Side-chain substitutions in a minibinder against a bacterial DUF1330 protein

The surface this binder covers on its target, a bacterial DUF1330 domain-containing protein, runs from an exposed loop and the polar start of a helix to a hydrophobic pocket between helix and strands. The binder is an 83-residue minibinder that meets it with its second and third helices and its C-terminal tail.

Target sequence: MAKAYLISIYSEIHDTEKLKAYAADALPALQAHGATPLARGSEIVSKEGNKPLRAVVMEFDSMEAAKKAYGSEEYKGALAKLEGGVERQLFLIEGL

Starting binder sequence: SNVSDDVAEARAVLARIMELIREVRAGRGTPAIEAEIIRLQRRYHELMTRAIAGMRSAARRAEYKEMLNQATATVIEALDLAF

Folding the sequences together gives this model.
Amino acid sequence: MAKAYLISIYSEIHDTEKLKAYAADALPALQAHGATPLARGSEIVSKEGNKPLRAVVMEFDSMEAAKKAYGSEEYKGALAKLEGGVERQLFLIEGL
Amino acid sequence: SNVSDDVAEARAVLARIMELIREVRAGRGTPAIEAEIIRLQRRYHELMTRAIAGMRSAARRAEYKEMLNQATATVIEALDLAF
């Protein structure tokens, strides 16, 4: 079964208190569905395009697990705390 | 306040943030120190955003935005605020 990845690429962080509140709830919510952090931070070597402020890669056992984690009530609650605090691209991608 | 005053105050605020981060990195962090870093980072963001909005040079705005982004990233990583 192919893995899946939640990838988050931050272009702006406007409110670190919102980000902290989000992260405190979001990490346990995703881990309850099997998420494993593979990379996160700001030590980014940019090659093309705009340099991201921060990036996160989380691994799941399957796309089904990733979708279930993202759609969980716990994650939705965490996401509400982040409202307006950042600008980012967040997406799920199926592994090989 | 004007751009120059906002930049000067922002530099002082950042210096204080970095002092407190050094305490956290040395193992002397406390919830009170972390809360103060977050309060100061909010003030830094406010001052820099206001200063940047008042700058007439696109190159200067970009330079100061990079400084703001770097400081924000440093606080997030020092306090382990996000996954």
């Amino acid at each position: 079964m192919a893995k899946a990845y939640l990838i988050s690429i931050y272009s702006e962080i406007h409110d670190t208190e919102k980000l902290k509140a989000y992260a405190a709830d979001a990490l346990p919510a995703l881990q309850a569905h099997g998420a494993t952090p593979l990379a996160r931070g700001s030590e980014i070597v940019s090659k093309e395009g705009n340099k991201p402020l921060r990036a996160v890669v989380m691994e799941f056992d399957s796309m089904e697990a990733a979708k279930k984690a993202y759609g969980s009530e716990e994650y939705k609650g965490a996401l509400a705390k982040l409202e307006g605090g950042v600008e980012r691209q967040l997406f799920l991608i199926e592994g090989l | 306040s004007n751009v120059s005053d906002d930049v000067a105050e922002a530099r002082a605020v950042l210096a204080r943030i970095m002092e407190l981060i050094r305490e956290v990195r040395a193992g002397r962090g406390t919830p009170a120190i972390e809360a103060e870093i977050i309060r100061l980072q909010r003030r830094y963001h406010e001052l820099m955003t206001r200063a940047i909005a008042g700058m007439r040079s696109a190159a200067r705005r970009a330079e100061y935005k990079e400084m703001l982004n770097q400081a924000t990233a440093t606080v997030i990583e020092a306090l382990d605020l996000a996954f």

Structures and outcomes here are computed rather than measured, reflecting how a prediction rates each variant's interface. Each mutant is built on and compared with the current lead, the best design so far, which at first is the starting binder.

The first mutant is I38H, in helix 2, where the isoleucine rests against target E17 and K20. The modelled interface improves greatly, and this becomes the current lead. The histidine hydrogen bonds to target T16 and the backbone of E17, and binder E34 gains a salt bridge with target K20, although binder E77 and A82 lose contacts. A polar ring probably suits this polar end of the target helix better than a hydrocarbon does.

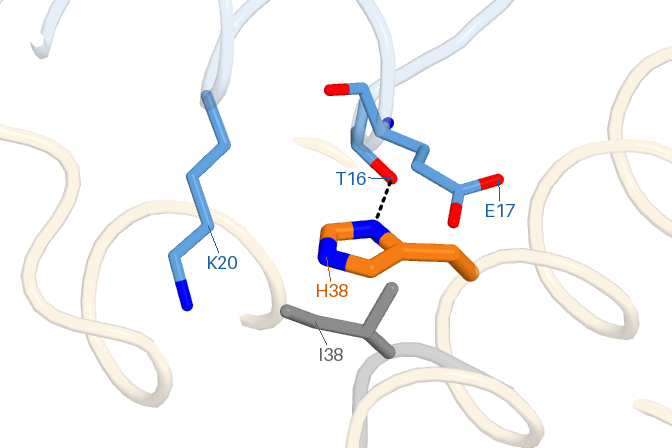
I38H beside target T16, E17 and K20, with the old side chain in gray, the new one in orange and target residues in blue. Only one of the repeated predictions is pictured each time, with dashes for its possible hydrogen bonds; the text goes by what most predictions agree on, which may be fewer bonds.

A82Q changes a tail alanine that only grazes target A23, L27, R40 and R54. The prediction is essentially unchanged, so the alanine stays. The glutamine finds no lasting partner, which suggests that the tail, as it sits here, gives a longer side chain nothing to hold.

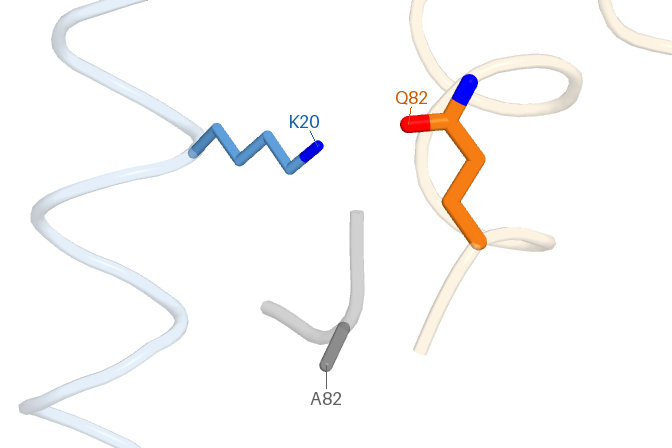
A82Q near target K20, with the old binder overlaid on the new pose.

Next door, L81I replaces a leucine lying against target L19 and K20. This mutant comes out far ahead in the prediction and is carried forward. The isoleucine keeps both contacts, binder residues 81 and 83 each gain a backbone hydrogen bond to target R54, and binder F83 reaches target L6. Branching at the beta carbon favors an extended backbone, so isoleucine may help align the tail with the target strand.

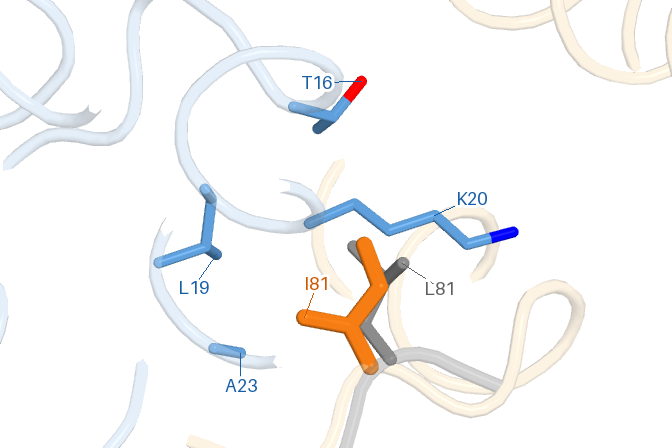
L81I with target T16, L19, K20 and A23.

In helix 2, H45R swaps out a histidine that hydrogen bonds to target E12 and leans on H14. It scores level with the current lead and is not kept. The arginine makes a salt bridge with target E12 and hydrogen bonds to H14 and the I13 backbone, but binder Q41 loses its hold on target T16. The gains and losses plausibly cancel.

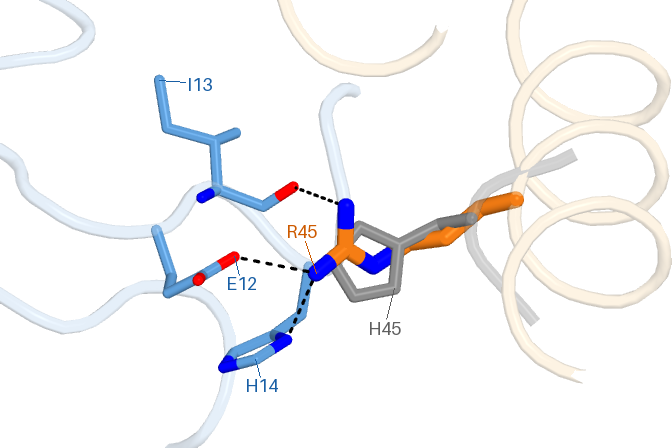
H45R with target E12, I13 and H14.

Q70Y alters a helix 3 glutamine that has no consistent contact with the target. The modelled interface neither improves nor deteriorates, and the glutamine remains. The tyrosine does not engage the target either. A salt bridge from binder E66 to target K51 disappears, apparently at little cost.

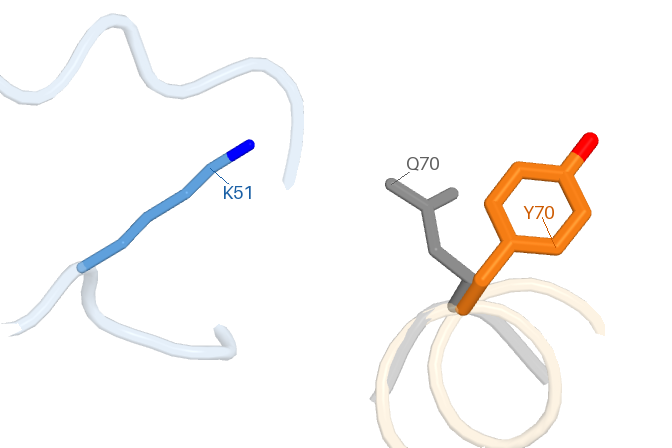
Q70Y near target K51.

A82Q is now made with I81 beside it, in a tail where the alanine's backbone hydrogen bonds to target R40. The mutant scores above the current lead and replaces it. The glutamine preserves that bond and also lies against target R40. Since the same substitution was neutral before L81I, the likely explanation is that the isoleucine positions the tail so that a longer neighbor becomes useful.

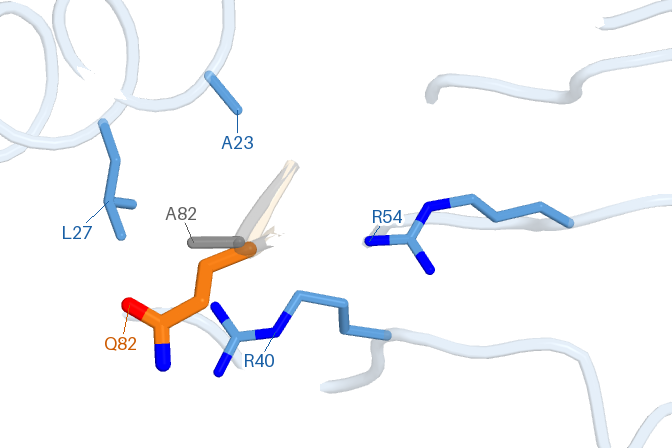
A82Q with target A23, L27, R40 and R54.

H45T puts a small side chain in place of the histidine that touches target E12 and H14. The prediction hardly moves, and the histidine is retained. The threonine only brushes target H14. With arginine also neutral here, position 45 seems to contribute little on balance.

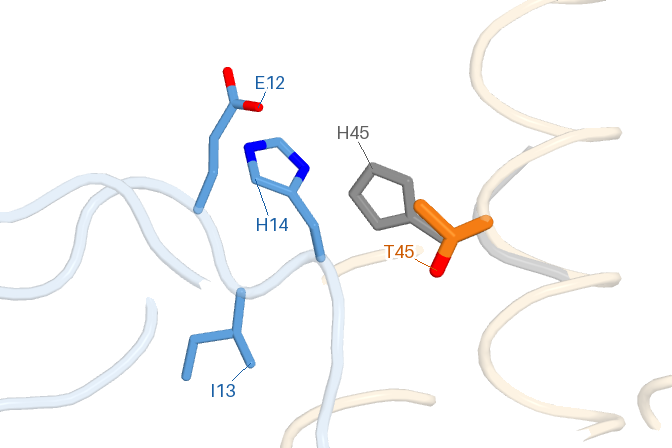
H45T beside target E12, I13 and H14.

In helix 3, T72F replaces a threonine nestled against target I13 and L53. The modelled interface deteriorates sharply. The phenylalanine touches the same two residues, but hydrogen bonds from binder Q41 to target T16 and from binder H45 to target E12 are lost. The ring may be too bulky for this spot, disturbing how the neighboring helix sits.

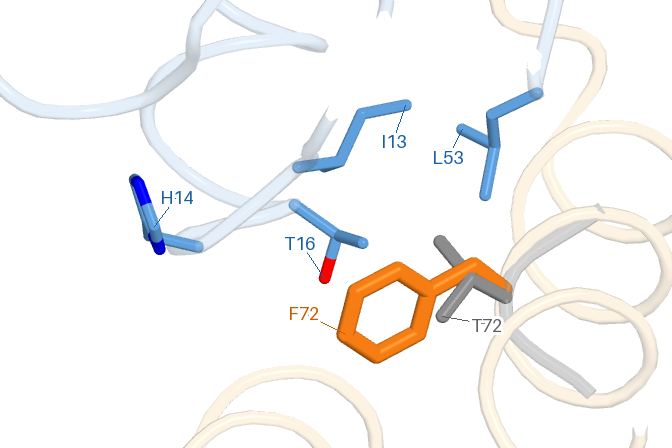
T72F with target I13, H14, T16 and L53.

I81W changes the tail isoleucine, which contacts target L19 and K20 and bonds through its backbone to target R54. It comes out far behind in the prediction. The tryptophan extends its reach to target T16, yet the bond to R54 goes, and binder F83 loses target L6 and its backbone bond to Y10. The large ring probably levers the tail away from the strands.

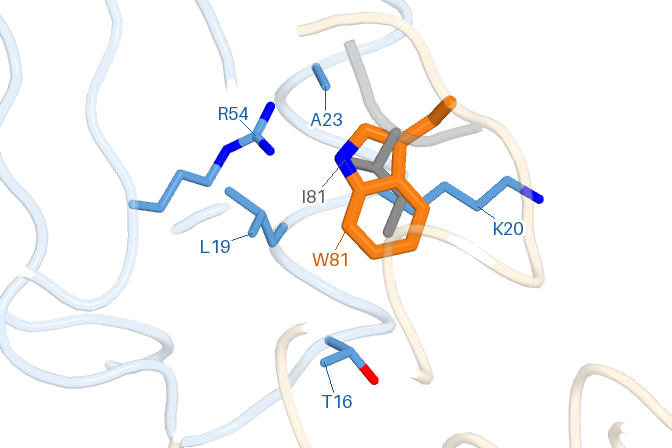
I81W with target T16, L19, K20, A23 and R54.

N69V exchanges a helix 3 asparagine that sits against target L53. This mutant scores below the current lead. The valine still touches L53, and the salt bridge from binder E66 to target K51 is lost, but Q70Y shed that bridge without harm. The contacts therefore do not explain the drop, though valine's poor fit in helices might contribute.

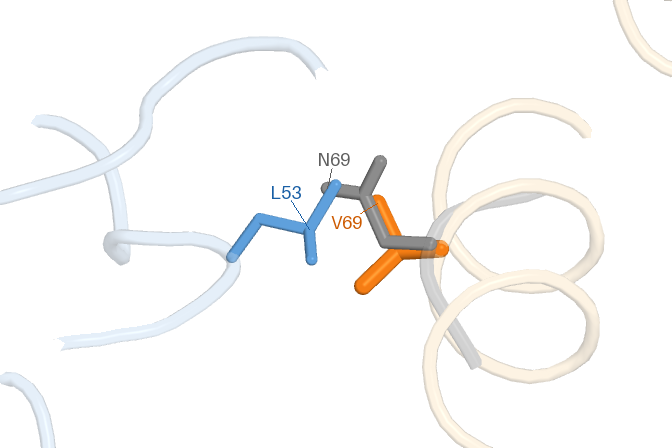
N69V next to target L53.

T72R brings a long, charged side chain to the threonine's place against target I13 and L53. The result falls far below the current lead in the prediction. The arginine forms a salt bridge with target E12 and a hydrogen bond to the I13 backbone, while giving up L53, and binder Q41 separates from target T16. As with phenylalanine, size is the likely problem, and new polar bonds do not make up for it.

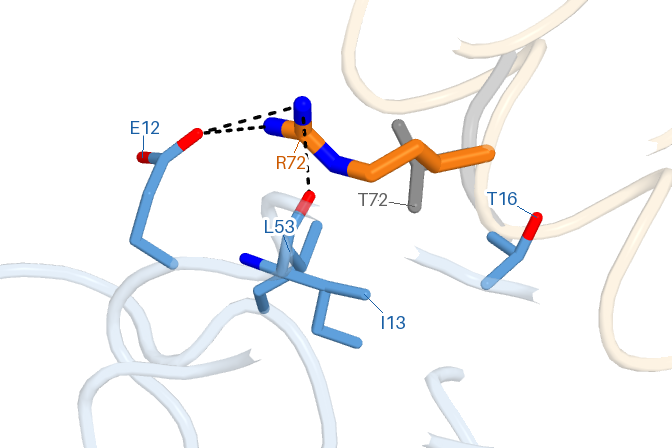
T72R with target E12, I13, T16 and L53.

L79F+F83Y changes two residues at once. Binder L79 makes a backbone hydrogen bond to target K20, and binder F83 fills the pocket formed by target L6, Y22, A23, A26, L30, V56 and M58. The modelled interface deteriorates. The new F79 rests on target K20 in place of the hydrogen bond, and Y83 keeps all of the phenylalanine's contacts. Burying a hydroxyl in a greasy pocket could be costly, but the two substitutions cannot be judged separately.

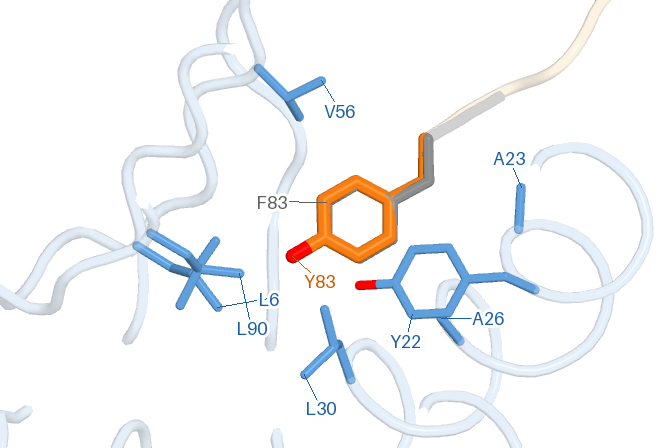
F83Y among target L6, Y22, A23, A26, L30, V56 and L90.

Q82D places an acid where the glutamine lies along target R40. The two versions come out about even, and the glutamine stays. The aspartate retains the backbone hydrogen bond but loses the packing and forms no salt bridge. That packing alone is thus unlikely to be the whole reason for glutamine's earlier advantage over alanine.

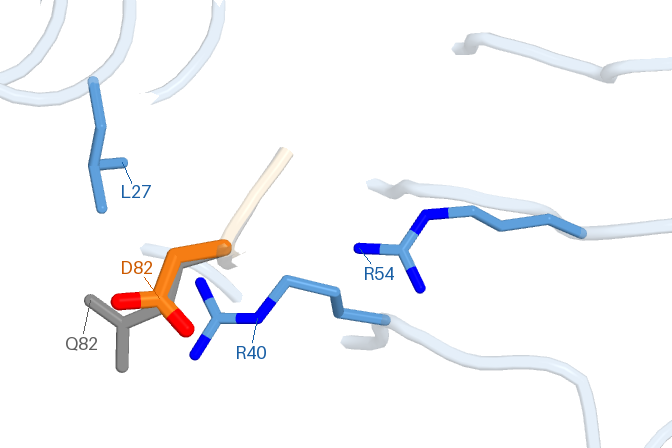
Q82D with target L27, R40 and R54.

Back in helix 2, Q41R replaces a glutamine that hydrogen bonds to target T16 and to the backbone at I13 and T16. There is no appreciable change in the prediction, so the current lead stands. The arginine bonds to the target backbone at I13 and H14 and still touches T16, while binder R42 and H45 lose some packing. Either long hydrogen bond donor appears able to serve this loop.

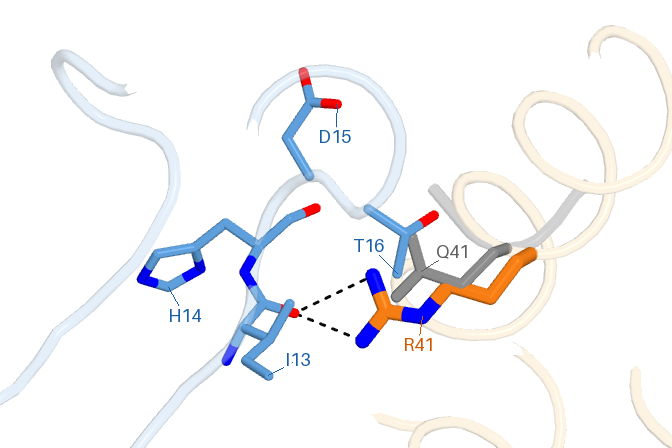
Q41R with target I13, H14, D15 and T16.

K65Q+F83M replaces both a helix 3 lysine, salt-bridged to target E12, and the phenylalanine in the pocket. The pair scores about the same as the current lead and is not adopted. The glutamine scarcely reaches E12. The methionine contacts target Y22, A23, L27, L30 and M58 and keeps the backbone bond to R54. This suggests that the pocket accepts a flexible hydrophobic side chain and the salt bridge is dispensable, although opposing effects could be cancelling.

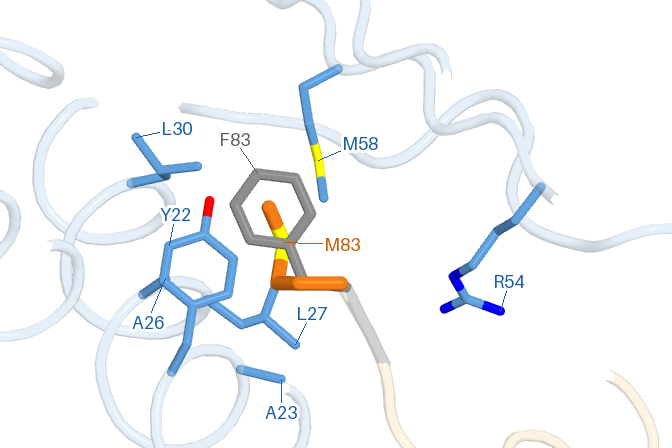
F83M among target Y22, A23, A26, L27, L30, R54 and M58.

F83R changes only the pocket phenylalanine, whose backbone also bonds to target Y10 and R54. Here the modelled interface deteriorates severely. The arginine makes none of the pocket contacts and merely skims target R40, and binder I76 and I81 both lose target R54. The nonpolar pocket presumably cannot accommodate a charge, leaving the tail without its anchor.

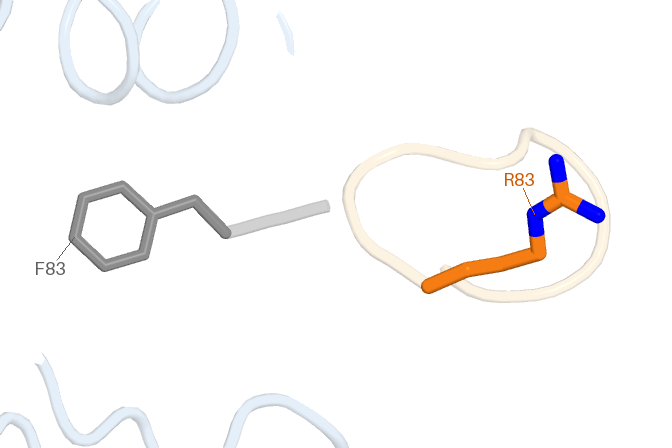
F83R, with the old binder overlaid on the new pose and no target residue near enough to draw.

I81P puts proline where the isoleucine meets target L19 and K20 and bonds to R54. The mutant lands far behind in the prediction. The proline makes only glancing contact, the backbone bond is gone, and binder Q82 and F83 lose their packing with target R40 and L6 respectively. Proline has no amide hydrogen and restricts the backbone, and either property could spoil the tail's pairing with the strand.

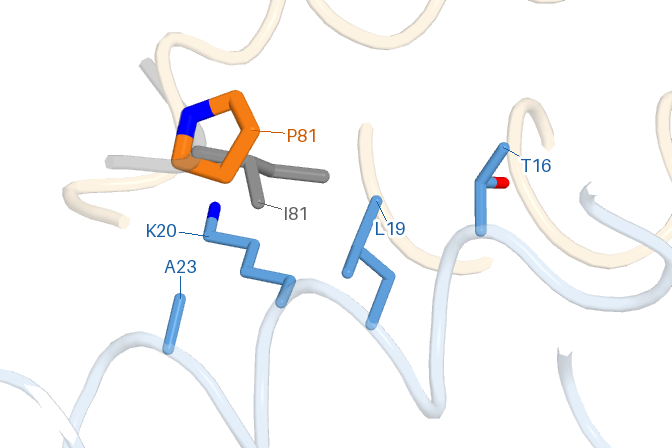
I81P with target T16, L19, K20 and A23.

T72I+I76E alters successive turns of helix 3, where the threonine touches target I13 and L53 and the isoleucine touches target I13, L19 and R54. It scores far below the current lead. The new I72 keeps the threonine's partners, whereas E76 trades its packing for a hydrogen bond to target S42 and a salt bridge with R54. Lost hydrophobic cover over target I13 and L19 is a plausible cause, but extra bulk at binder position 72 may share the blame.

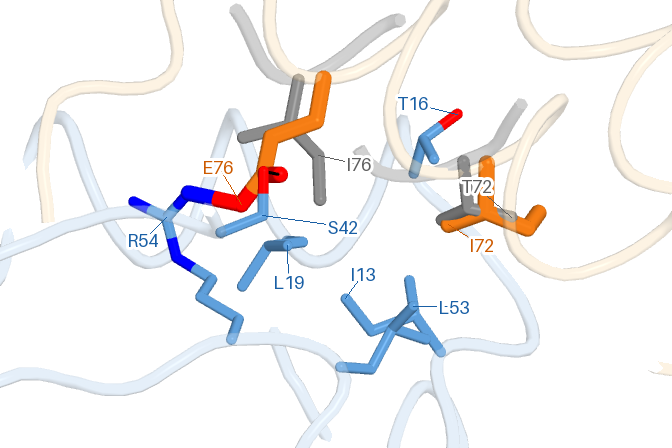
T72I+I76E with target I13, T16, L19, S42, L53 and R54.

A73L+V75I enlarges two helix 3 residues, an alanine just within reach of target S42 and L53 and a valine resting on target T16. The modelled interface improves, and both substitutions are kept. The leucine now settles against S42 and L53, the isoleucine maintains the T16 contact, and binder Q41 and H45 gain hydrogen bonds to target H14, while a few other contacts lapse. Filling spare room at position 73 is a reasonable explanation, though neither substitution is tested alone.

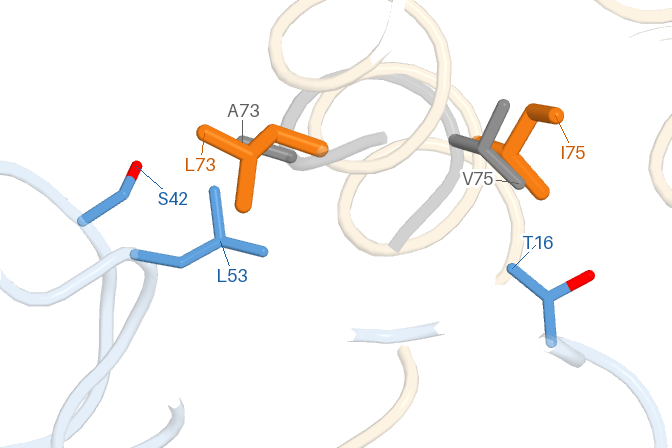
A73L+V75I with target T16, S42 and L53.

The best design overall is I38H+A73L+V75I+L81I+A82Q. It comes out far ahead of the starting binder, and its interface is predicted with confidence.

Final binder sequence: SNVSDDVAEARAVLARIMELIREVRAGRGTPAIEAEIHRLQRRYHELMTRAIAGMRSAARRAEYKEMLNQATLTIIEALDIQF

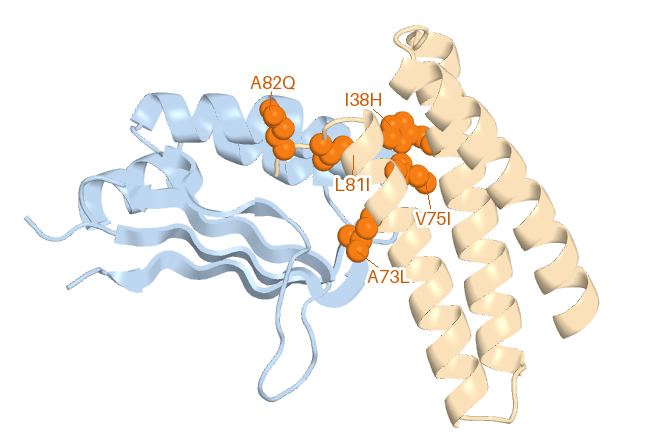
The final complex, with the target in pale blue, the binder in pale orange and side chains that differ from the start as orange spheres.

Against this target, the predictions favor a tail that hydrogen bonds through its backbone to target Y10, R40 and R54 while placing a hydrophobic side chain in the pocket. Phenylalanine at binder position 83 does this, and methionine appears tolerated. Position 81 does best with isoleucine, and with that in place, glutamine at 82 is preferred to alanine, with aspartate about as good.

Along binder helix 3, they favor a small residue such as threonine at 72, asparagine over valine at 69, and hydrophobic side chains at 73, 75 and 76, although the evidence for those three comes from paired substitutions. Helix 2 faces the polar stretch from target H14 to E17 and is best served by histidine at 38, with glutamine or arginine at 41, while position 45 is permissive.

The changes to avoid are arginine at binder position 83, tryptophan or proline at 81, large side chains at 72 and probably an acid at 76. In these models, a new salt bridge does not rescue a mutant that disturbs the close packing around target I13 and L19.